# Shaping a nanobody against a cyanobacterial CheW

A tryptophan on a strand of this CheW protein from Cyanophyceae lies at the heart of the binding site, with largely hydrophobic strands, loops and a helix around it. The binder is a nanobody, numbered sequentially along its chain. Every structure and every effect on binding described here is computed, not measured.

Target sequence: MTTQPTSPSVRSQHFLRFALSPSTQTMLATDRITEILNLNPQQIIPLPDVFPEVVGVLNWRGEVLWLVDLSYLLGTEPLFHQLESGSYNALVVQHPQGMIGLVINQISQSFWCNPAEIQLLSATQRTTKLSQCLQGYWSTPEGETIWVLDSDAVVNVLHSRSQVTLKRSTN

Starting nanobody: QVQLAESGGGLVQPGGSLRLSCSASGGFRSFLGVGWYRQAPGKQRELVASILLGFFGRTNYADSVKGRFTISRDNVEKRVYLEMNNLKPEDTAVYYCNAKRFGTDYWGQGTQVTVSS

Here is the predicted structure of the unmutated complex.
Amino acid sequence: MTTQPTSPSVRSQHFLRFALSPSTQTMLATDRITEILNLNPQQIIPLPDVFPEVVGVLNWRGEVLWLVDLSYLLGTEPLFHQLESGSYNALVVQHPQGMIGLVINQISQSFWCNPAEIQLLSATQRTTKLSQCLQGYWSTPEGETIWVLDSDAVVNVLHSRSQVTLKRSTN
Amino acid sequence: QVQLAESGGGLVQPGGSLRLSCSASGGFRSFLGVGWYRQAPGKQRELVASILLGFFGRTNYADSVKGRFTISRDNVEKRVYLEMNNLKPEDTAVYYCNAKRFGTDYWGQGTQVTVSS
């Protein structure tokens, strides 16, 4: 008999918590996040004739990083009208089309959560753009509800949006 | 200092095709976008086509070239192309590559395209 133990693995996953809107606390797993930036609004270069959720670009390690307002992308209140008056982060994520920065409210917490504790949403509960990007919700020990973003769904929304052609009379 | 080089111009008959190429020393990885402009004798320089690089990148075309010209780039971001099909005499001009990087425009020297029978 071999004595190699088969131990149960700790199945916790690392998450970042932030407010998607004043009424919506969210969390996102860090496994798709390459880097977390503290945004300096003066480093952001706005671009004309882009989709409304595009905040601009910045110079990230000598390369162009596109910045998207995650709240606006998901159909909630936009953040970028108040960037100069608040504290914000950008989550740098990998995509086949290149790196992209998701602009969010300042991260309030990072923590470990067992994914099995997440209460899953059914397909019939996914009727809004936001709810289509939710895995479910997690209840904190203090009884707060935190909505769990599905990182694959967010990436799919980004991809779908990038395929839309602007048809206005702009250059 | 970045230098742009255009190539692929020449003389072609109406209805013919040409493919222009623009290269940048060090490639285009740090650039926001690339545009092709043209200037016919006695006229002002005009935008022909542009490509905005990166995740939300898109192409734009002047109305006079839509459906005939295609702007594209290679997979390693070394070159940007302008494929010109069904060329007409009014397409005759010097074609310039323009590239935009954080706060700076770069221009090539231009390449002559002549559409004549």

Each design alters the nanobody and is compared with the best design so far, initially the starting sequence.

## CDR2 and the surface around Trp66

The first design changes phenylalanine 55 to leucine, phenylalanine 56 to glycine, arginine 58 to histidine and phenylalanine 102 to lysine. In CDR2, both phenylalanines rest against the target's Trp66 and Ile100, and the arginine hydrogen-bonds to the backbone of its Asp49. Phe102, in CDR3, covers the target's Ile45, Leu58, Asn59 and Val64. Predicted binding is reduced, and no reliable pose emerges. Removing so much aromatic surface is a plausible cause, though no single change can be blamed.

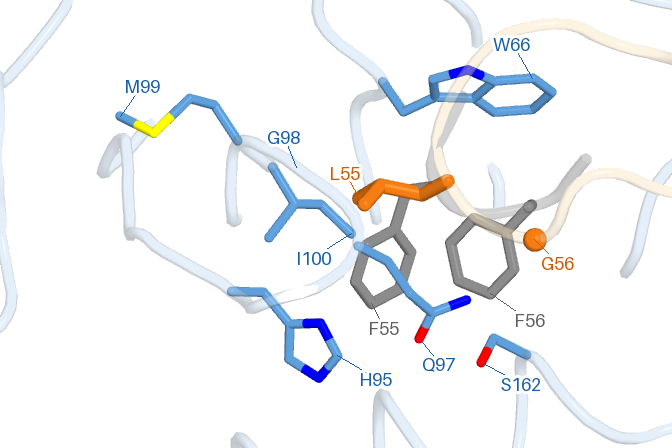
Phenylalanine 55 to leucine and phenylalanine 56 to glycine, laid onto the earlier pose near the target's Trp66, His95 and Ile100, with old side chains gray, new ones orange and target residues blue. These views use one predicted model apiece and draw its polar contacts as dashes; the text goes by what most predictions agree on, which may be fewer bonds.

Next come leucine 32 to valine, leucine 52 to phenylalanine, leucine 53 to tyrosine and arginine 58 to glycine. Leu32, in CDR1, touches the target's Val57 and Val64. Leu52 leans on its Trp66, Leu53 makes a backbone hydrogen bond to that residue, and Arg58 reaches its Asp49 and Leu166. This design also comes out behind in the prediction. Its placement is too uncertain for contacts to explain why.

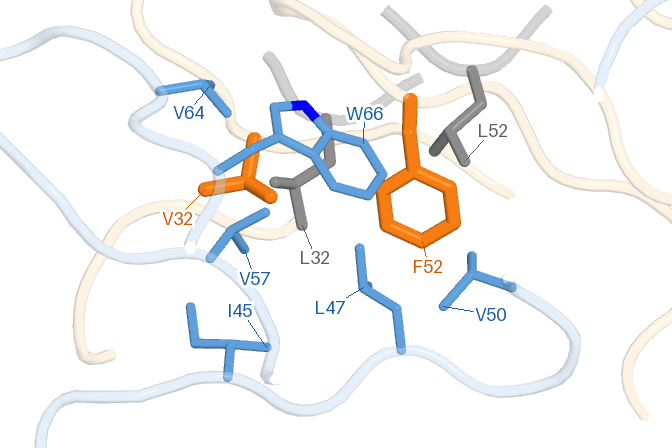
Leucine 32 to valine and leucine 52 to phenylalanine, with the target's Leu47, Val57, Val64 and Trp66.

Another design pairs leucine 52 to tyrosine with arginine 58 to proline, replacing one contact with the target's Trp66 and the hydrogen bond to its Asp49. Predicted binding is improved, and both changes are kept. Tyr52 spreads across the target's Leu47, Val50 and Trp66 and hydrogen-bonds to the backbone of its Pro48, while Pro58 settles against Trp66. The two rings probably cover this hydrophobic patch more fully, but their contributions cannot be separated.

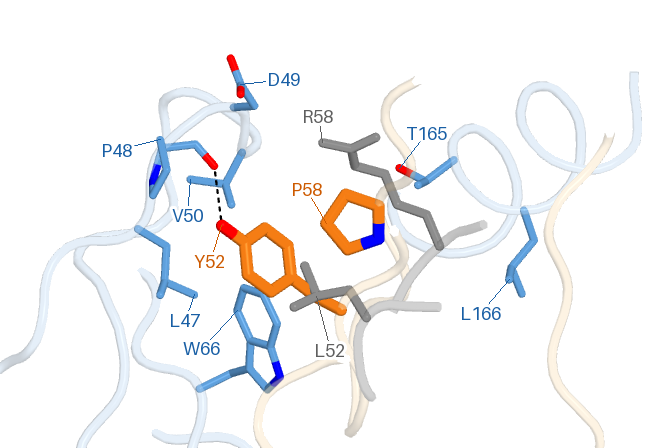
Arginine 58 to proline and leucine 52 to tyrosine, with the target's Leu47, Pro48, Asp49, Val50 and Trp66.

## CDR1 and the neighboring loops

In the best design so far, the binder's Leu32 lies against the target's Leu47, Val57 and Val64. Changing leucine 32 to isoleucine is predicted to stabilize the complex, so it is carried forward. Yet Ile32 only grazes Leu47 and Val64, and the contacts do not account for the gain.

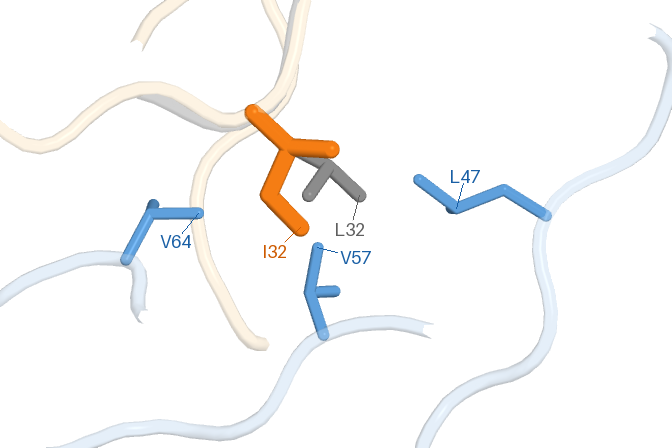
Leucine 32 to isoleucine, with the target's Leu47, Val57 and Val64.

The following design changes phenylalanines 55, 56 and 102 to tyrosine, and proline 58 to alanine. The proline touches the target's Trp66, and the phenylalanines meet largely nonpolar surfaces that include its Ile100, Val68 and Ile45, respectively. The modelled interaction gets much weaker, with no dependable pose. Tyrosine adds a hydroxyl that is costly to bury without a partner, which may matter here, although losing the proline could also contribute.

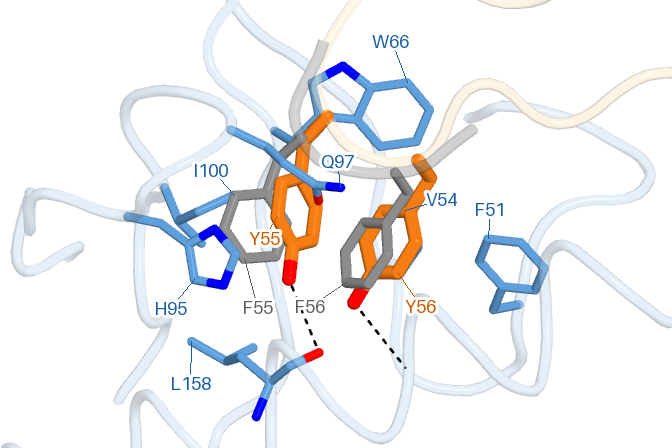
Phenylalanines 56 and 55 to tyrosine, with the target's Phe51, Trp66, His95, Ile100 and Leu158.

Now phenylalanine 28 to isoleucine accompanies leucine 53 to glycine. Phe28, in CDR1, has no lasting target contact, while Leu53 makes the backbone hydrogen bond to the target's Trp66. The pair is predicted to impair binding. Ile28 finds no steady partner either, and Gly53 loses the bond. The binder's Phe55 leaves Trp66, and its Phe56 trades the target's Arg161 and Ser162 for a backbone bond with Phe51, suggesting that CDR2 has settled differently.

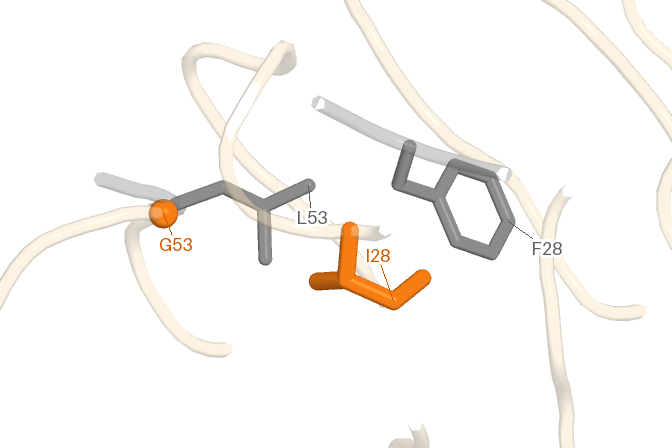
Leucine 53 to glycine and phenylalanine 28 to isoleucine, with no target residue close enough to draw.

Leucine 53 to glycine is then made alone, at the same backbone link to the target's Trp66. Predicted binding is again reduced. The hydrogen bond disappears, the pose shifts, and the binder's Phe56 moves off Trp66 toward the target's Glu53 and Leu158. Glycine can make the same backbone bond, but its flexibility may let the loop drift in this setting.

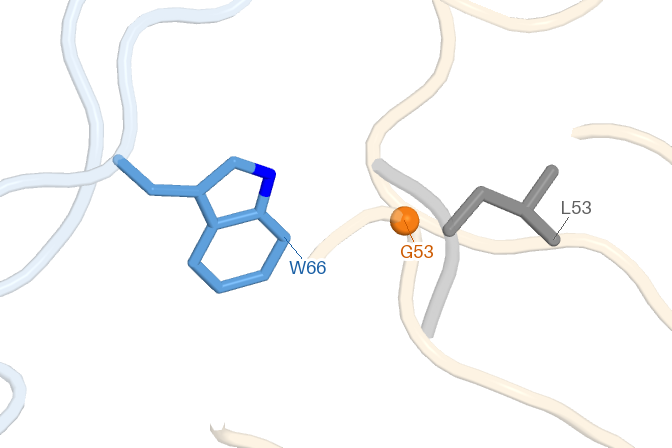
Leucine 53 to glycine, beside the target's Trp66.

Arginine 29 to serine alters a CDR1 residue that formed a salt bridge with the target's Glu63 at the start but has no stable contact in the best design so far. The design falls behind in the prediction. Ser29 brushes the target's Glu63 and Val64, the binder's Asn60 meets the target's Arg168, and its Phe55 loses Trp66. These scattered shifts offer no clear cause.

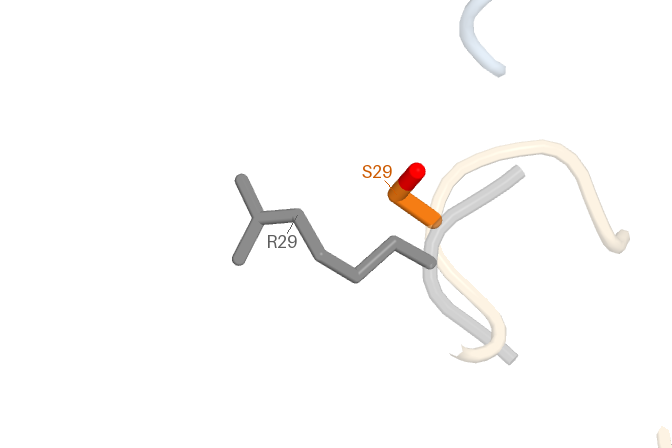
Arginine 29 to serine, with no target residue near enough to show.

The next design combines glycine 33 to leucine, leucine 53 to glycine, glycine 57 to lysine and lysine 100 to valine. Of the old residues, only Leu53 holds the target steadily, through its backbone bond to Trp66. The modelled interaction gets much stronger, and all four changes are kept.

This time Gly53 retains the bond, while the other new residues make no steady contact. The binder's Phe55 leaves Trp66 and gains Val155 and His159 on the target's helix, Phe56 gains Leu158, and Tyr52 loses its bond to Pro48. Since Gly53 alone was unfavorable, its companions probably alter how the loops sit, perhaps because replacing two other glycines limits their motion. No one change can take the credit.

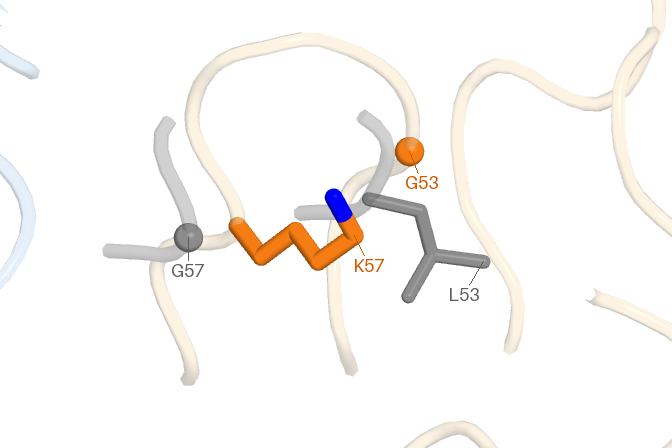
Leucine 53 to glycine and glycine 57 to lysine, with no target residue within drawing range.

## The pocket by the helix and its surroundings

The binder's Phe55 now sits among the target's His95, Gly98, Ile100, Val155, Leu158 and His159. Changing phenylalanine 55 to leucine is predicted to destabilize the complex greatly. Leu55 keeps Gly98, Ile100 and Val155 and picks up Gln97, but loses both histidines and Leu158. Hydrophobicity alone seems insufficient: the pocket appears to need a broad, flat ring to span it.

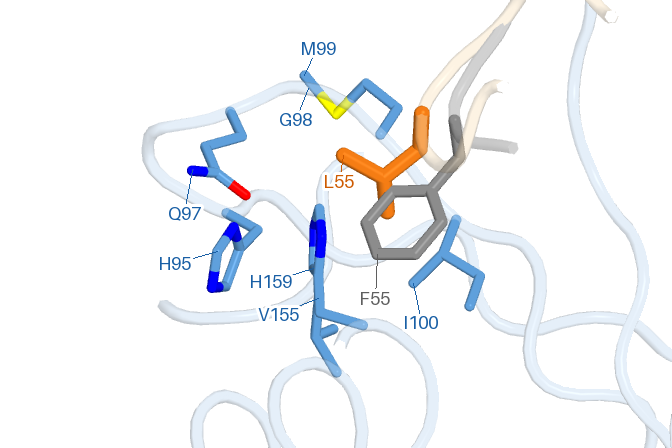
Phenylalanine 55 to leucine, with the target's His95, Gly98, Ile100, Val155 and His159.

Isoleucine 32 to leucine restores the original CDR1 residue, where isoleucine now only skims the target's Ile45, Val57 and Val64. Predicted binding is essentially unchanged, and Ile32 stays. Leu32 sits more firmly against Val57 and Val64, but the binder's Phe102 loses Val57. These effects may cancel, and isoleucine's earlier advantage seems to depend on its surroundings.

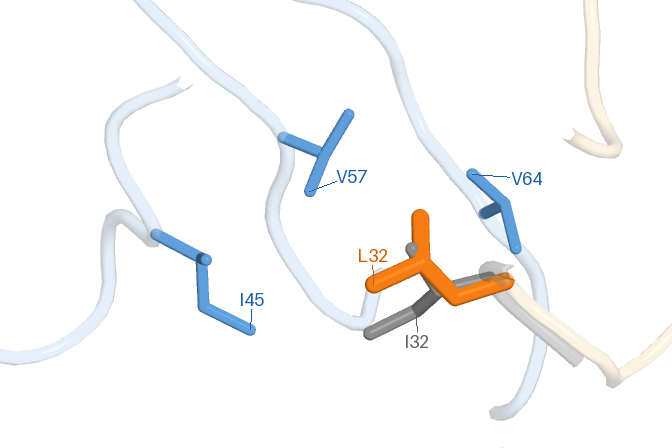
Isoleucine 32 to leucine, with the target's Ile45, Val57 and Val64.

Arginine 29 to serine returns, together with threonine 104 to glycine in CDR3. Arg29 lightly touches the target's Gly62, Glu63 and Val64, and Thr104 has no regular partner. The design comes out about level in the prediction and is not adopted. Ser29 makes faint contact with Glu63 and Val64, Gly104 makes no steady contact, and the binder's Pro58 loses Trp66. Serine's earlier penalty does not reappear, perhaps because of the altered loops or the accompanying glycine.

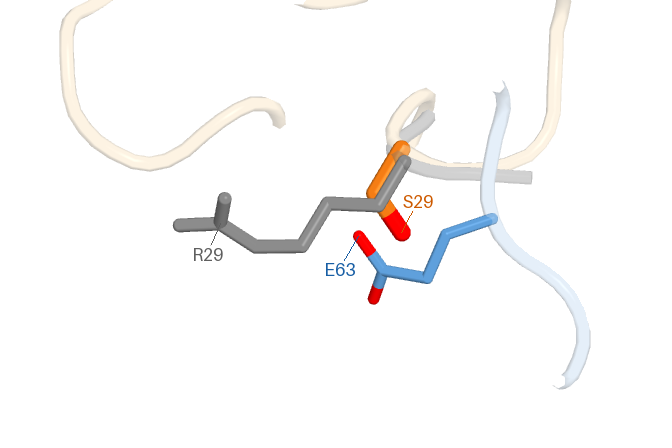
Arginine 29 to serine, near the target's Glu63.

A broader design changes tyrosine 52 to tryptophan, glycine 53 to serine, phenylalanine 55 to asparagine and phenylalanine 102 to isoleucine. Tyr52 and Gly53 engage the target's Trp66, Phe55 fills the pocket by the helix, and Phe102 covers the patch around the target's Val57. Predicted binding is sharply reduced, and the nanobody cannot be placed with confidence. A small polar asparagine probably suits the pocket poorly, but any of the changes could contribute.

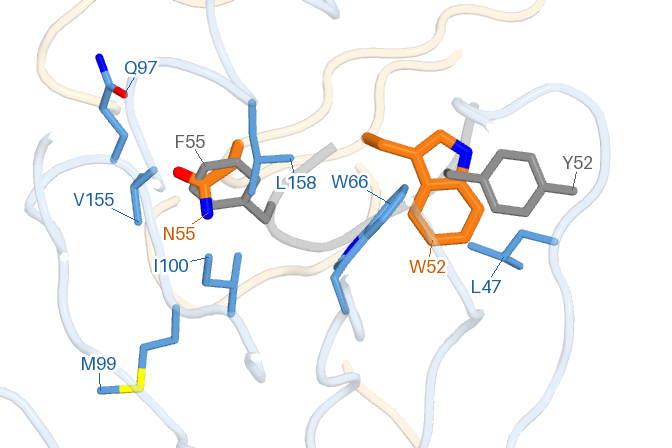
Phenylalanine 55 to asparagine and tyrosine 52 to tryptophan, with the target's Leu47, Trp66, Ile100, Val155 and Leu158.

Phenylalanine 55 to proline replaces just the ring that bridges the target's His95, Ile100 and helix. This design comes out far behind in the prediction. The pose shifts, and Pro55 touches the target's Trp66 and Ile100 and makes a backbone hydrogen bond to its Ser162. The binder's Gly53 loses its bond to Trp66, and Phe56 loses Trp66 and Ile100. Proline likely both underfills the pocket and distorts the loop.

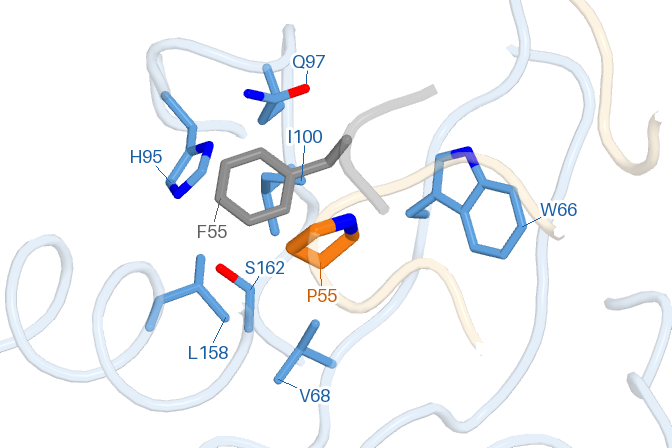
Phenylalanine 55 to proline, with the target's Trp66, His95, Ile100, Leu158 and Ser162.

## The patch around Val64

Phenylalanine 102 to leucine shrinks the CDR3 side chain lying across the target's Ile45, Val57, Leu58, Asn59 and Val64. The change is predicted to impair binding. Leu102 retains only Ile45 and Asn59, so it probably covers too little of this patch. New contacts from the binder's Arg29 to the target's Glu63 and Val64, and from Pro58 to its Phe51, do not compensate.

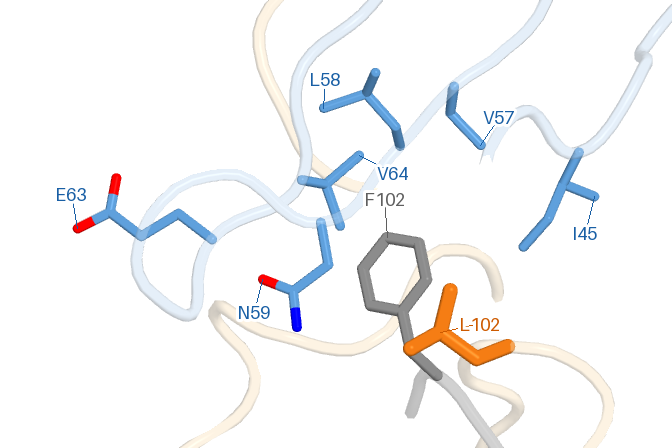
Phenylalanine 102 to leucine, with the target's Ile45, Val57, Leu58, Asn59 and Val64.

Serine 30 to alanine removes a hydroxyl from a CDR1 residue that just reaches the target's Gly62 and Val64. Predicted binding is about the same, and Ser30 stays. Ala30 makes the same glancing contacts, suggesting that the hydroxyl contributes little.

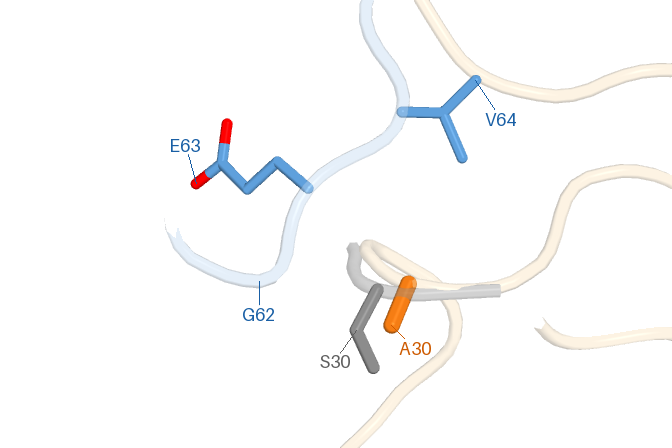
Serine 30 to alanine, with the target's Gly62, Glu63 and Val64.

## What this target wants

The best design overall carries Ile32, Leu33, Tyr52, Gly53, Lys57, Pro58 and Val100. Its predicted binding is greatly improved over the start, and its interface is modelled with confidence.

Final nanobody: QVQLAESGGGLVQPGGSLRLSCSASGGFRSFILVGWYRQAPGKQRELVASIYGGFFKPTNYADSVKGRFTISRDNVEKRVYLEMNNLKPEDTAVYYCNAVRFGTDYWGQGTQVTVSS

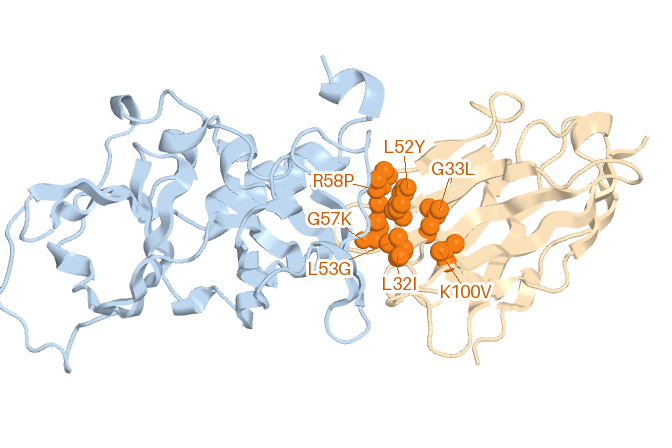
The final complex, with the target pale blue, the binder pale orange and side chains that differ from the start as orange spheres.

The predictions favor broad, nonpolar rings at the binder's main contacts. The clearest cases are Phe55, in the pocket between the target's His95, Ile100 and helix, and Phe102, over its Ile45, Val57 and Val64. The binder's Phe56 lies against the target's Phe51, Trp66, Val68, Ile100 and Leu158, though it is never changed alone.

Around the target's Trp66, the predictions favor the binder's Tyr52 and Pro58 as a pair, plus a backbone hydrogen bond from position 53. Glycine there is favored only in the company of Leu33, Lys57 and Val100, so residues without steady target contacts can matter. CDR1 looks more tolerant, finally accepting leucine or isoleucine at 32 and serine or alanine at 30.

The predictions argue against smaller side chains at binder positions 55 and 102, and against changes that loosen the backbone bond to Trp66. Adding polar groups to the phenylalanine positions also looks risky, although that evidence comes only from combined changes.